The target was a Fido domain-containing protein from Megasphaera cerevisiae.

Target sequence: MNTNKQIIQLLYEDVIGCHEELEKSFGDNNKGVRDSGLIESAIYAPFSGFGDHDFYPSVIEKAACLFYGLNKNHGFVDGNKRTALHCTSIFLFINDLEINATQDELVEISTGIADSKQSKETDCEMLITWFEAHIVNINT

Starting minibinder sequence: DEDDDEALRRDLEFALNLQIAKRLMSLAKGMNIDDPLQREIYDLAEEIIELAEENDEKNIPKILKLMKEFMKKYREYLASQ

Modelled complex:
């Protein structure tokens, strides 16, 4: 009986590609990447830990960390909020989950994190709670 | 960051489905198409991305069904590795 499920990570090129497609869809002429290291940090942080301890052990906790980093780190010149939302949605889907929220709720959580003056710890705890309330399994 | 509320709302569902389709194709690109399961995964990714690129709202239910089928087969493949 296999109870250990591999969590599929987004790659740097997936995130860059997502941002590029969103720039095309919105008719933006922005310059793309501002700081690739900050984008990489946002992608790796959800899988960080110490020894055998995973700091974000669940898909939902990893999604919260990913959403936070892509939104707050400002790795792109523009479109950080929409990129964070779309990449997190992709990450959730390839891990068998999807967000069940209205467009107004999606806007509110995205702008709320972007504008937040709280610590990363506080914002991530709020995001985890929010995702737990708004995520469903794609196969149910 | 210059995103506004309207930019977050516009065309999210279509844009998201195409981006998921592209990520699924990325997962499928390493498949050995001589293997029946791996070929099935690859063919699903091709059909999904073709439908998503048509940009037709009527395709959305089929795209979602095929994406879920893709993930089921992809999980089967990962378990066999």
């Amino acid at each position: 009986m296999n109870t250990n499920k591999q969590i599929i990570q987004l790659l740097y090129e997936d995130v860059i590609g997502c941002h590029e497609e969103l720039e095309k869809s919105f008719g933006d002429n922005n310059k793309g990447v501002r700081d690739s290291g900050l984008i990489e940090s946002a992608i790796y942080a959800p899988f960080s830990g110490f020894g055998d301890h995973d700091f974000y052990p669940s898909v939902i906790e990893k999604a919260a960390c990913l959403f936070y980093g892509l939104n707050k780190n400002h790795g792109f010149v523009d479109g950080n909020k929409r990129t964070a939302l779309h990449c997190t949605s992709i990450f959730l889907f390839i891990n068998d989950l999807e967000i069940n929220a209205t467009q107004d709720e999606l806007v509110e959580i995205s702008t709320g994190i972007a504008d937040s003056k709280q610590s990363k710890e506080t914002d991530c705890e709020m995001l985890i709670t929010w995702f737990e309330a708004h995520i469903v399994n794609i196969n149910t | 960051d210059e995103d506004d509320d309207e930019a977050l709302r516009r065309d999210l569902e279509f844009a998201l489905n195409l981006q998921i389709a592209k990520r699924l194709m990325s997962l499928a690109k390493g498949m050995n198409i001589d293997d029946p399961l791996q070929r099935e995964i690859y063919d699903l990714a091709e059909e999904i991305i073709e439908l998503a690129e048509e940009n037709d709202e009527k395709n959305i239910p089929k795209i979602l069904k095929l994406m879920k089928e893709f993930m089921k087969k992809y999980r089967e493949y990962l378990a066999s590795q």

All structures and effects on binding were computed, and none was measured experimentally.

## Candidate 1: Q19M

When Q19M was introduced into the starting binder, predicted binding weakened. In helix 2, Gln19 had rested against target Cys18 and Ile90. Methionine kept both and reached target Glu21 and His86, while binder Asp1 and Met71 lost packing against target Asn80 and Ile138, respectively. The local contacts did not explain the decline, and the starting sequence remained the working design.

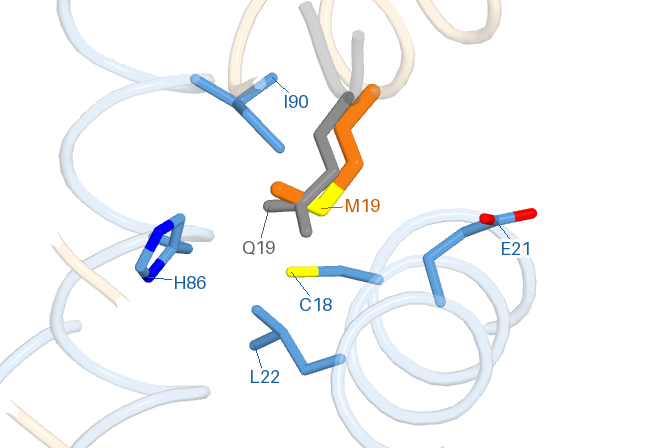
Q19M, with the old side chain in gray, the new one in orange, and target Cys18, Glu21, Leu22, His86 and Ile90 in blue. Dashes in these pictures mark polar contacts in a single prediction; the description keeps to bonds found in a majority of the models.

## Candidate 2: D3A/I20Y

Following D3A/I20Y, the binder was predicted to bind far less tightly. In helix 1, Asp3 had formed a salt bridge with target Arg82 and hydrogen bonds to the Lys81 and Arg82 backbone, whereas alanine made no lasting contact. In helix 2, Tyr20 retained the packing against target Ile90 and Phe93 and added a hydrogen bond to the Ser89 backbone. The missing carboxylate, the bulkier ring or both may have been responsible.

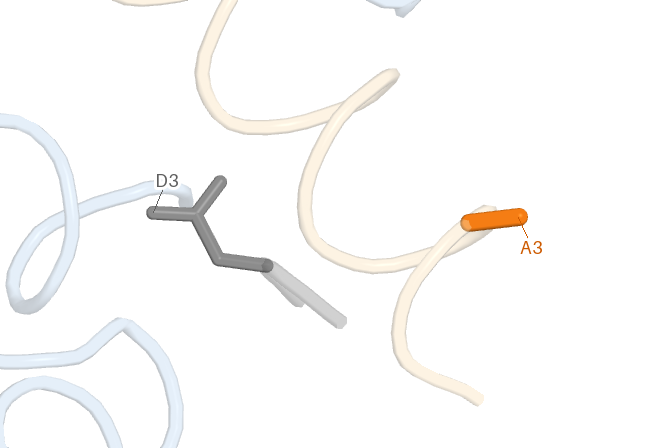
D3A, with the old binder superimposed on the new pose and no target residue near enough to draw.

## Candidate 3: D4E/R23N

D4E/R23N left the design a far weaker predicted binder. Asp4 in helix 1 had lacked a stable partner, but Arg23 in helix 2 had paired with target Asp14, hydrogen-bonded to the Gln9 backbone and lain against Ile90 and Ile94. The candidate could not be placed reliably on the target. Short, neutral asparagine plausibly failed to replace arginine's reach and charge, although the two replacements were not separated.

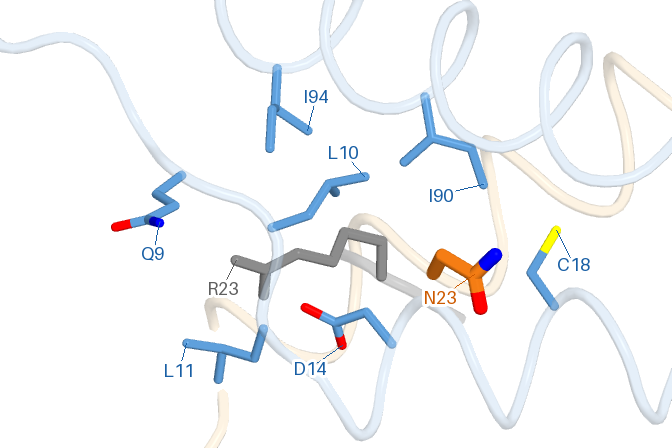
R23N overlaid on the earlier pose, with target residues including Gln9, Asp14, Ile90 and Ile94.

## Candidate 4: L16Y

When L16Y was introduced, modelled binding weakened. Tyrosine at this helix 2 position touched target His86 and Ser89, as leucine had, and gained no hydrogen bond. Binder Leu8 lost contact with target Lys81, and binder Met71 with target Ile138. In this sequence, the larger ring may have disturbed the fit without adding a compensating interaction.

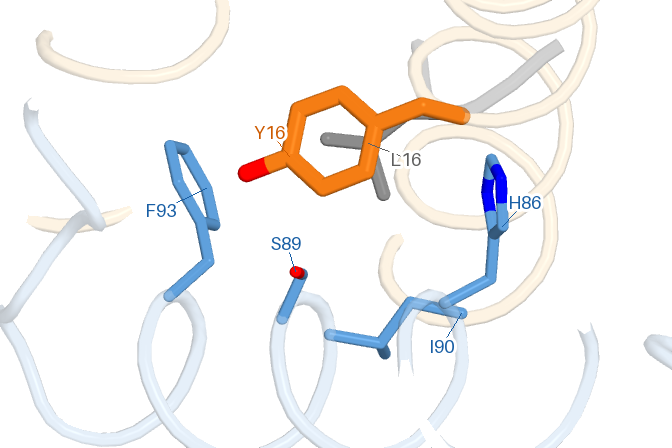
L16Y beside target His86, Ser89, Ile90 and Phe93.

## Candidate 5: M67V

Following M67V, the binder was expected to hold the target much less tightly. Met67 in helix 4 had leaned on target Phe93, but valine found no consistent partner. Binder Met71 also lost that ring, and binder Leu16 and Arg23 parted from target His86 and Ile90, respectively. The short, branched side chain probably could not support the hydrophobic cluster around Phe93.

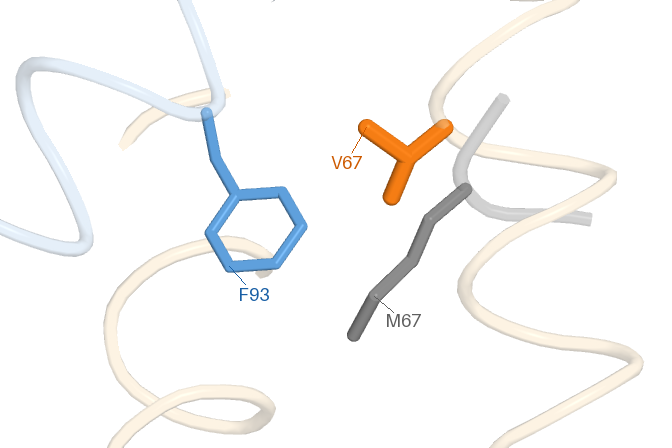
M67V and target Phe93.

## Candidate 6: L8F/Q19G

L8F/Q19G left the design about as good a binder in the prediction, and was not retained. Leu8 in helix 1 had contacted target Lys81, Arg82 and Val107, whereas phenylalanine met Phe26. Binder Gly19 lost target Cys18 and only grazed Ile90. The binder shifted, bringing its Leu12 against target Phe26 and its Leu18 against target Glu21, which may have offset the losses.

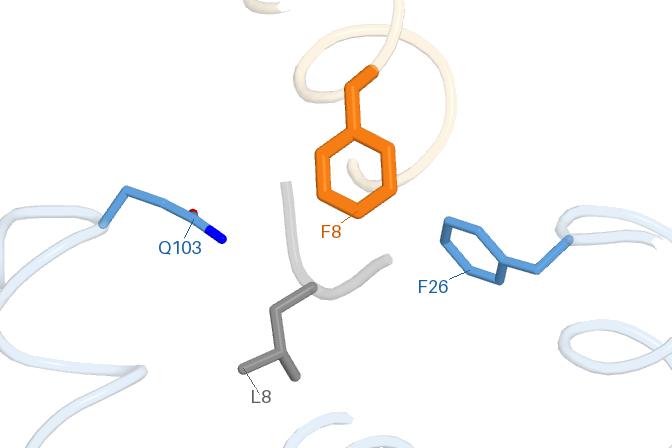
L8F with target Phe26 and Gln103, the old binder superimposed on the new pose.

## Candidate 7: I20L

When I20L was introduced, predicted binding improved, and this candidate became the working design. Leucine sat against target Ile90 and Phe93, as isoleucine had. Binder Lys68 gained packing against target Phe93 and a salt bridge with Glu98, and binder Gln19 reached target Gly17. Moving the side-chain branch away from the backbone may have let the helices settle better on this hydrophobic patch.

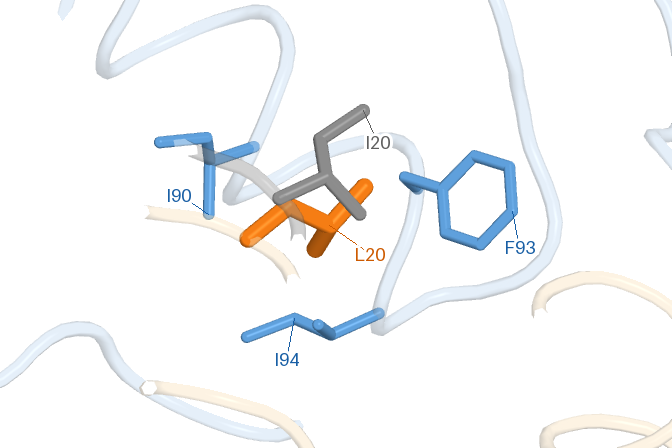
I20L with target Ile90, Phe93 and Ile94.

## Candidate 8: E2R/M67L

Following E2R/M67L, the binder was predicted to bind far less tightly than the working design. In helix 1, Arg2 lost the contact glutamate had made with target Asp78, while binder Leu67 still touched target Phe93. Binder Asp3 lost its hydrogen bonds with target Lys81, as binder Asp4 and Asp5 paired with target Arg82 and Lys81. The decline could not be assigned to either replacement alone.

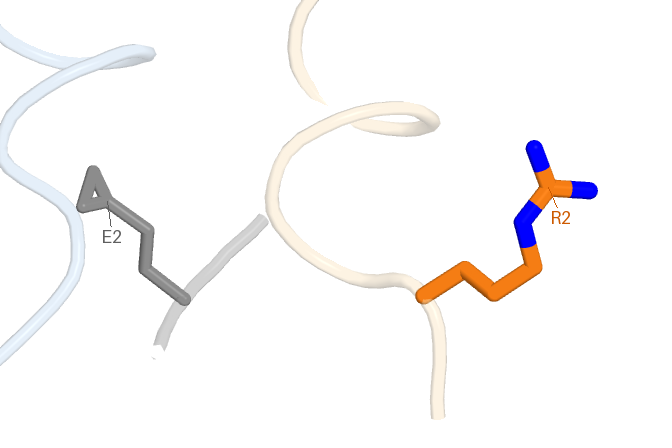
E2R, with the old binder overlaid on the new pose and no target residue within drawing range.

## Candidate 9: L20F

L20F left the design a much weaker binder in the model. Phenylalanine preserved leucine's contacts with target Ile90 and Phe93 and added Ser89, so the contacts alone gave no explanation. Together with the earlier tyrosine-containing candidate, the result suggested that an aromatic ring was too bulky for this site.

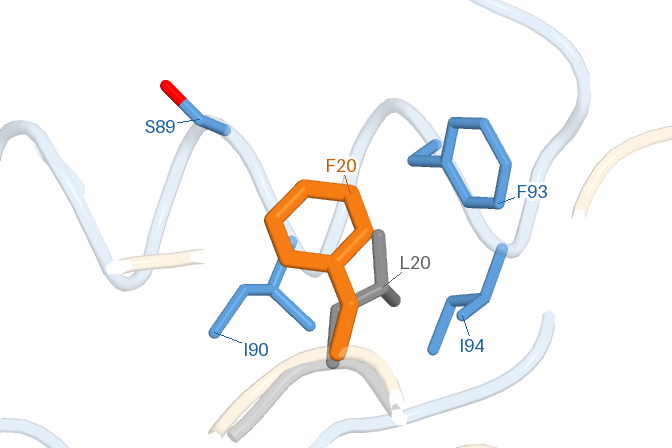
L20F among target Ser89, Ile90, Phe93 and Ile94.

## Candidate 10: E2Y/M67F

When E2Y/M67F was introduced, computed binding weakened sharply. Binder Tyr2 gave up the contact with target Asp78, whereas binder Phe67 stayed against target Phe93. The pose moved, with binder Gln19 hydrogen-bonding to the backbone of target Gly17 and Cys18, and binder Asp3 leaving target Gly79. A preference for flexible methionine at position 67 would fit, but position 2 had again changed alongside it.

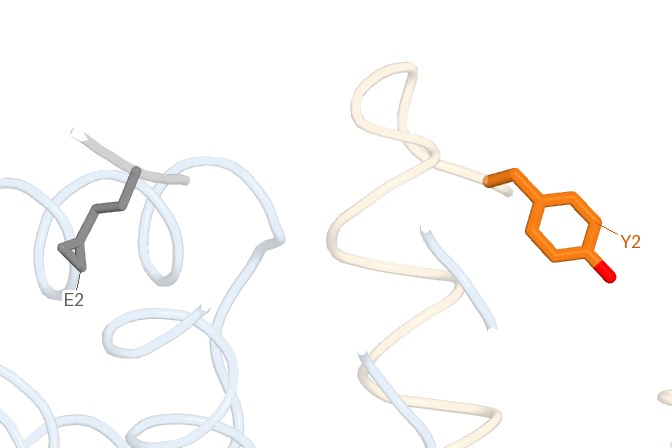
E2Y, with the old binder aligned to the new pose and no target residue close enough to show.

## Candidate 11: A7Q

Following A7Q, the binder was expected to bind about as tightly as the working design, which was kept. Ala7 in helix 1 had touched target Phe26, but glutamine made no persistent contact. Binder Asp3 also lost packing against target Gly79 and a hydrogen bond to Lys81, while moving away from the like-charged Asp78. These interactions appeared either dispensable or balanced by reduced repulsion.

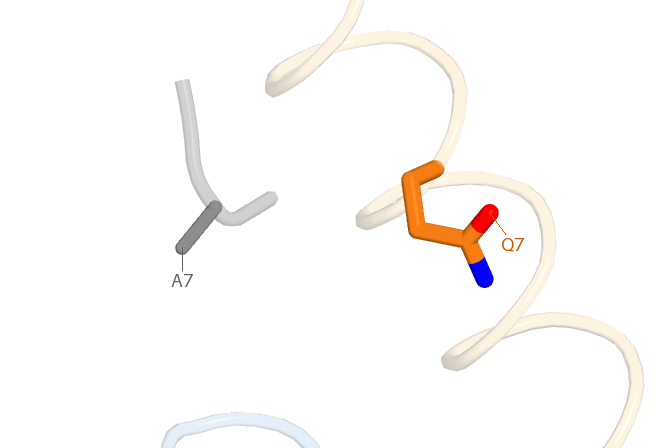
A7Q, with the old binder superimposed on the new pose and no target residue near enough to draw.

## Candidate 12: L12H/Q19M

L12H/Q19M left the design a stronger predicted binder, and both replacements entered the working design. In the loop before helix 2, Leu12 had contacted target Leu22 and Phe26. Histidine kept Leu22, reached target His86 and hydrogen-bonded to Ser25. Binder Met19 retained target Gly17 and Cys18 and exchanged Ile90 for Glu21. Because Q19M alone had been unfavorable, histidine's polar ring was a plausible contributor, but neither replacement was tested alone in this background.

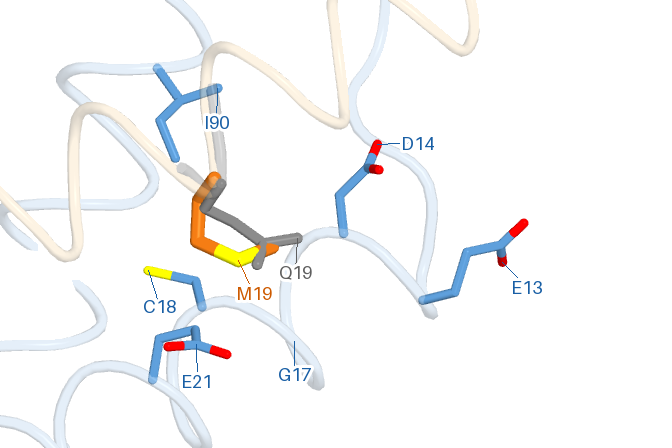
Q19M with target Glu13, Asp14, Gly17, Cys18, Glu21 and Ile90.

## Candidate 13: L8T

When L8T was introduced, predicted binding stayed about the same, and leucine was kept. Leu8 had nestled against target Lys81, Arg82 and Ser110, with its backbone hydrogen-bonded to Gln103. The smaller threonine touched target Phe26 instead, and binder Asp4 lost its hydrogen bond to the target Lys81 backbone. Helix 1 seemed to have several comparable arrangements.

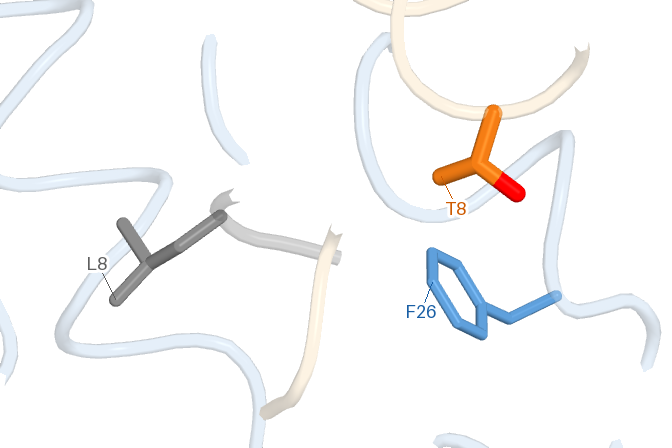
L8T and target Phe26, with the old binder overlaid on the new pose.

## Candidate 14: H12S

Following H12S, the binder was modelled as binding less tightly. Serine maintained neither histidine's packing against target Leu22 and His86 nor its hydrogen bond to Ser25. Binder Ala15 and Leu18 also lost target Glu21, although binder Asp11 gained target His86. Polarity alone was apparently insufficient at position 12 without the reach and surface of a larger side chain.

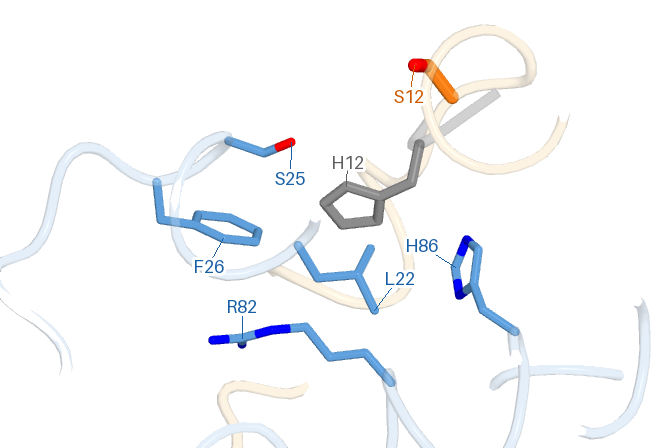
H12S with target Leu22, Ser25, Phe26, Arg82 and His86.

## Candidate 15: K72R

K72R left the design a roughly equal binder by computation, and was not adopted. Lys72 in helix 4 had only brushed target Asn139, whereas arginine lay against it, and binder Arg23 gained packing against target Asp14. The replacement conserved the positive charge, and the added contacts seemed to contribute little.

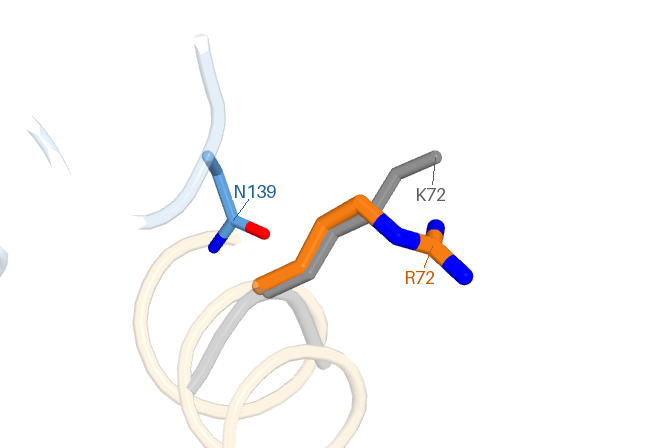
K72R beside target Asn139.

## Candidate 16: D4S

When D4S was introduced, expected binding hardly changed, and the working design stood. Asp4 had formed salt bridges with target Lys81 and Arg82 and had contacted Gly79 and the Lys81 backbone. Serine kept none of these interactions, but binder Asp3 took over the Gly79 contact and the hydrogen bond to the backbone. The neighboring aspartates could probably substitute for one another.

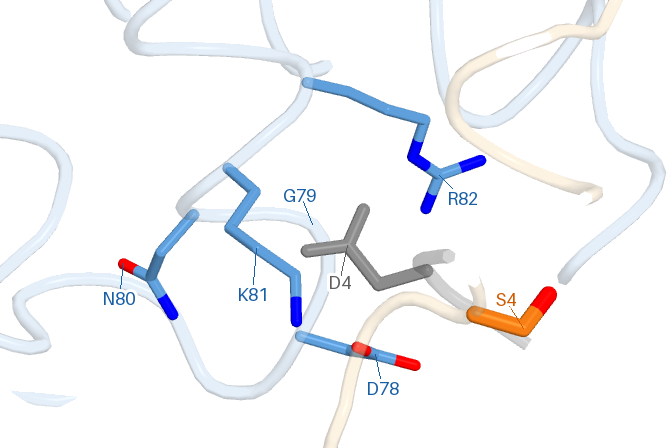
D4S with target Asp78, Gly79, Asn80, Lys81 and Arg82.

## Candidate 17: R75Y

Following R75Y, the binder was predicted to bind far less tightly. Arg75 in helix 4 had formed a salt bridge with target Asp96 and hydrogen bonds to the backbone of Gln6 and Ile94. Tyrosine kept the Ile94 bond and lay against target Lys5 and Ile8, but lost the salt bridge and the Gln6 bond. Those interactions likely outweighed any repulsion between arginine and Lys5.

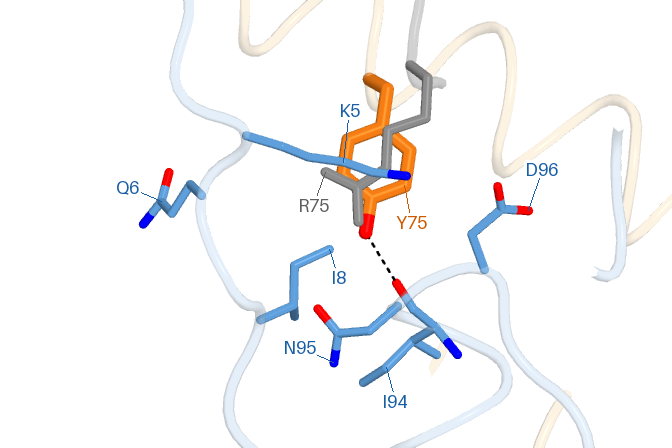
R75Y among target Lys5, Gln6, Ile8, Ile94, Asn95 and Asp96.

## Candidate 18: L16Y

L16Y left the design a stronger predicted binder and was carried into the working design. Leu16 had contacted target His86 and Ile90. Tyrosine kept both, added target Ser89 and hydrogen-bonded to its backbone, a bond absent when the same replacement was unfavorable in candidate 4. Binder Glu6 and Arg9 also gained contacts with target Phe26 and Gln103, respectively. The intervening L12H/Q19M/I20L replacements may have positioned helix 2 so that the hydroxyl could find a partner.

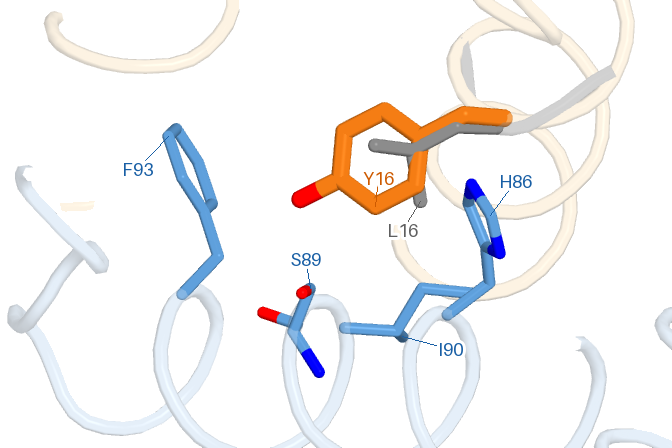
L16Y with target His86, Ser89, Ile90 and Phe93.

## Candidate 19: S26K

When S26K was introduced, computed binding remained about the same, and serine was kept. Ser26 in helix 2 had scarcely reached target Leu11, whereas lysine formed a salt bridge with target Asp14. That carboxylate was already paired with binder Arg23, which may explain why another positive charge offered little.

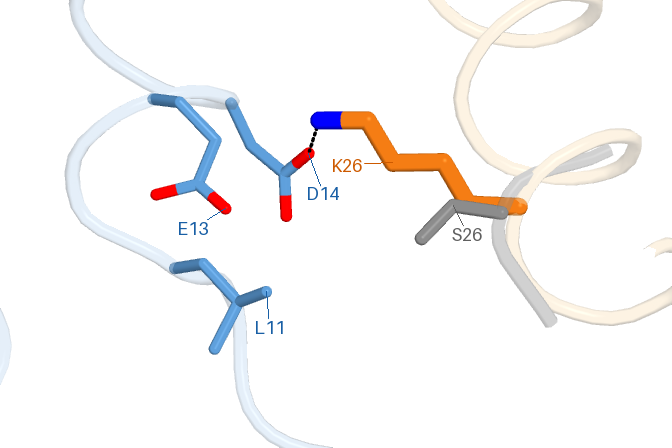
S26K with target Leu11, Glu13 and Asp14.

## Final design and target preferences

The best design was candidate 18, which carried L12H/L16Y/Q19M/I20L. It was predicted to bind far better than the starting design, and its interface was modelled with confidence.

Final sequence: DEDDDEALRRDHEFAYNLMLAKRLMSLAKGMNIDDPLQREIYDLAEEIIELAEENDEKNIPKILKLMKEFMKKYREYLASQ

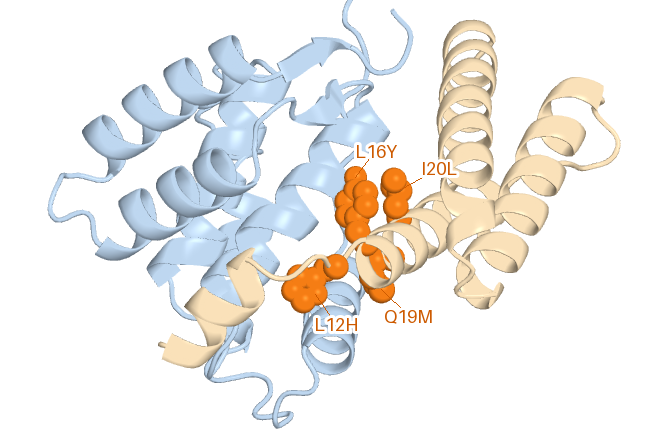
The final complex, with the target in pale blue, the binder in pale orange and side chains that differ from the start as orange spheres.

The predictions favored a closely fitted hydrophobic center, with binder Leu20, Met67 and Met71 covering the patch formed by target Ile90, Phe93 and Ile94. They favored long, positive side chains around it, with binder Arg23 and Arg75 reaching target Asp14 and Asp96 as well as nearby backbone. Binder Lys22 and Lys68 paired with target Glu21 and Glu98, but were never varied.

Histidine was favored at binder position 12, where it combined packing with a hydrogen bond to target Ser25. Tyr16, bonded to the target Ser89 backbone, and Met19, against target Gly17, Cys18 and Glu21, were favored only in combination with other replacements. Helix 1 tolerated several changes, and either Asp3 or Asp4 could offer a carboxylate to the target around Lys81.

The predictions argued against an aromatic ring at binder position 20, valine at 67, serine at 12 and tyrosine at 75. Less directly, because they came from paired replacements, they also discouraged removing Glu2, Asp3 or Arg23, or exchanging Met67 for leucine or phenylalanine.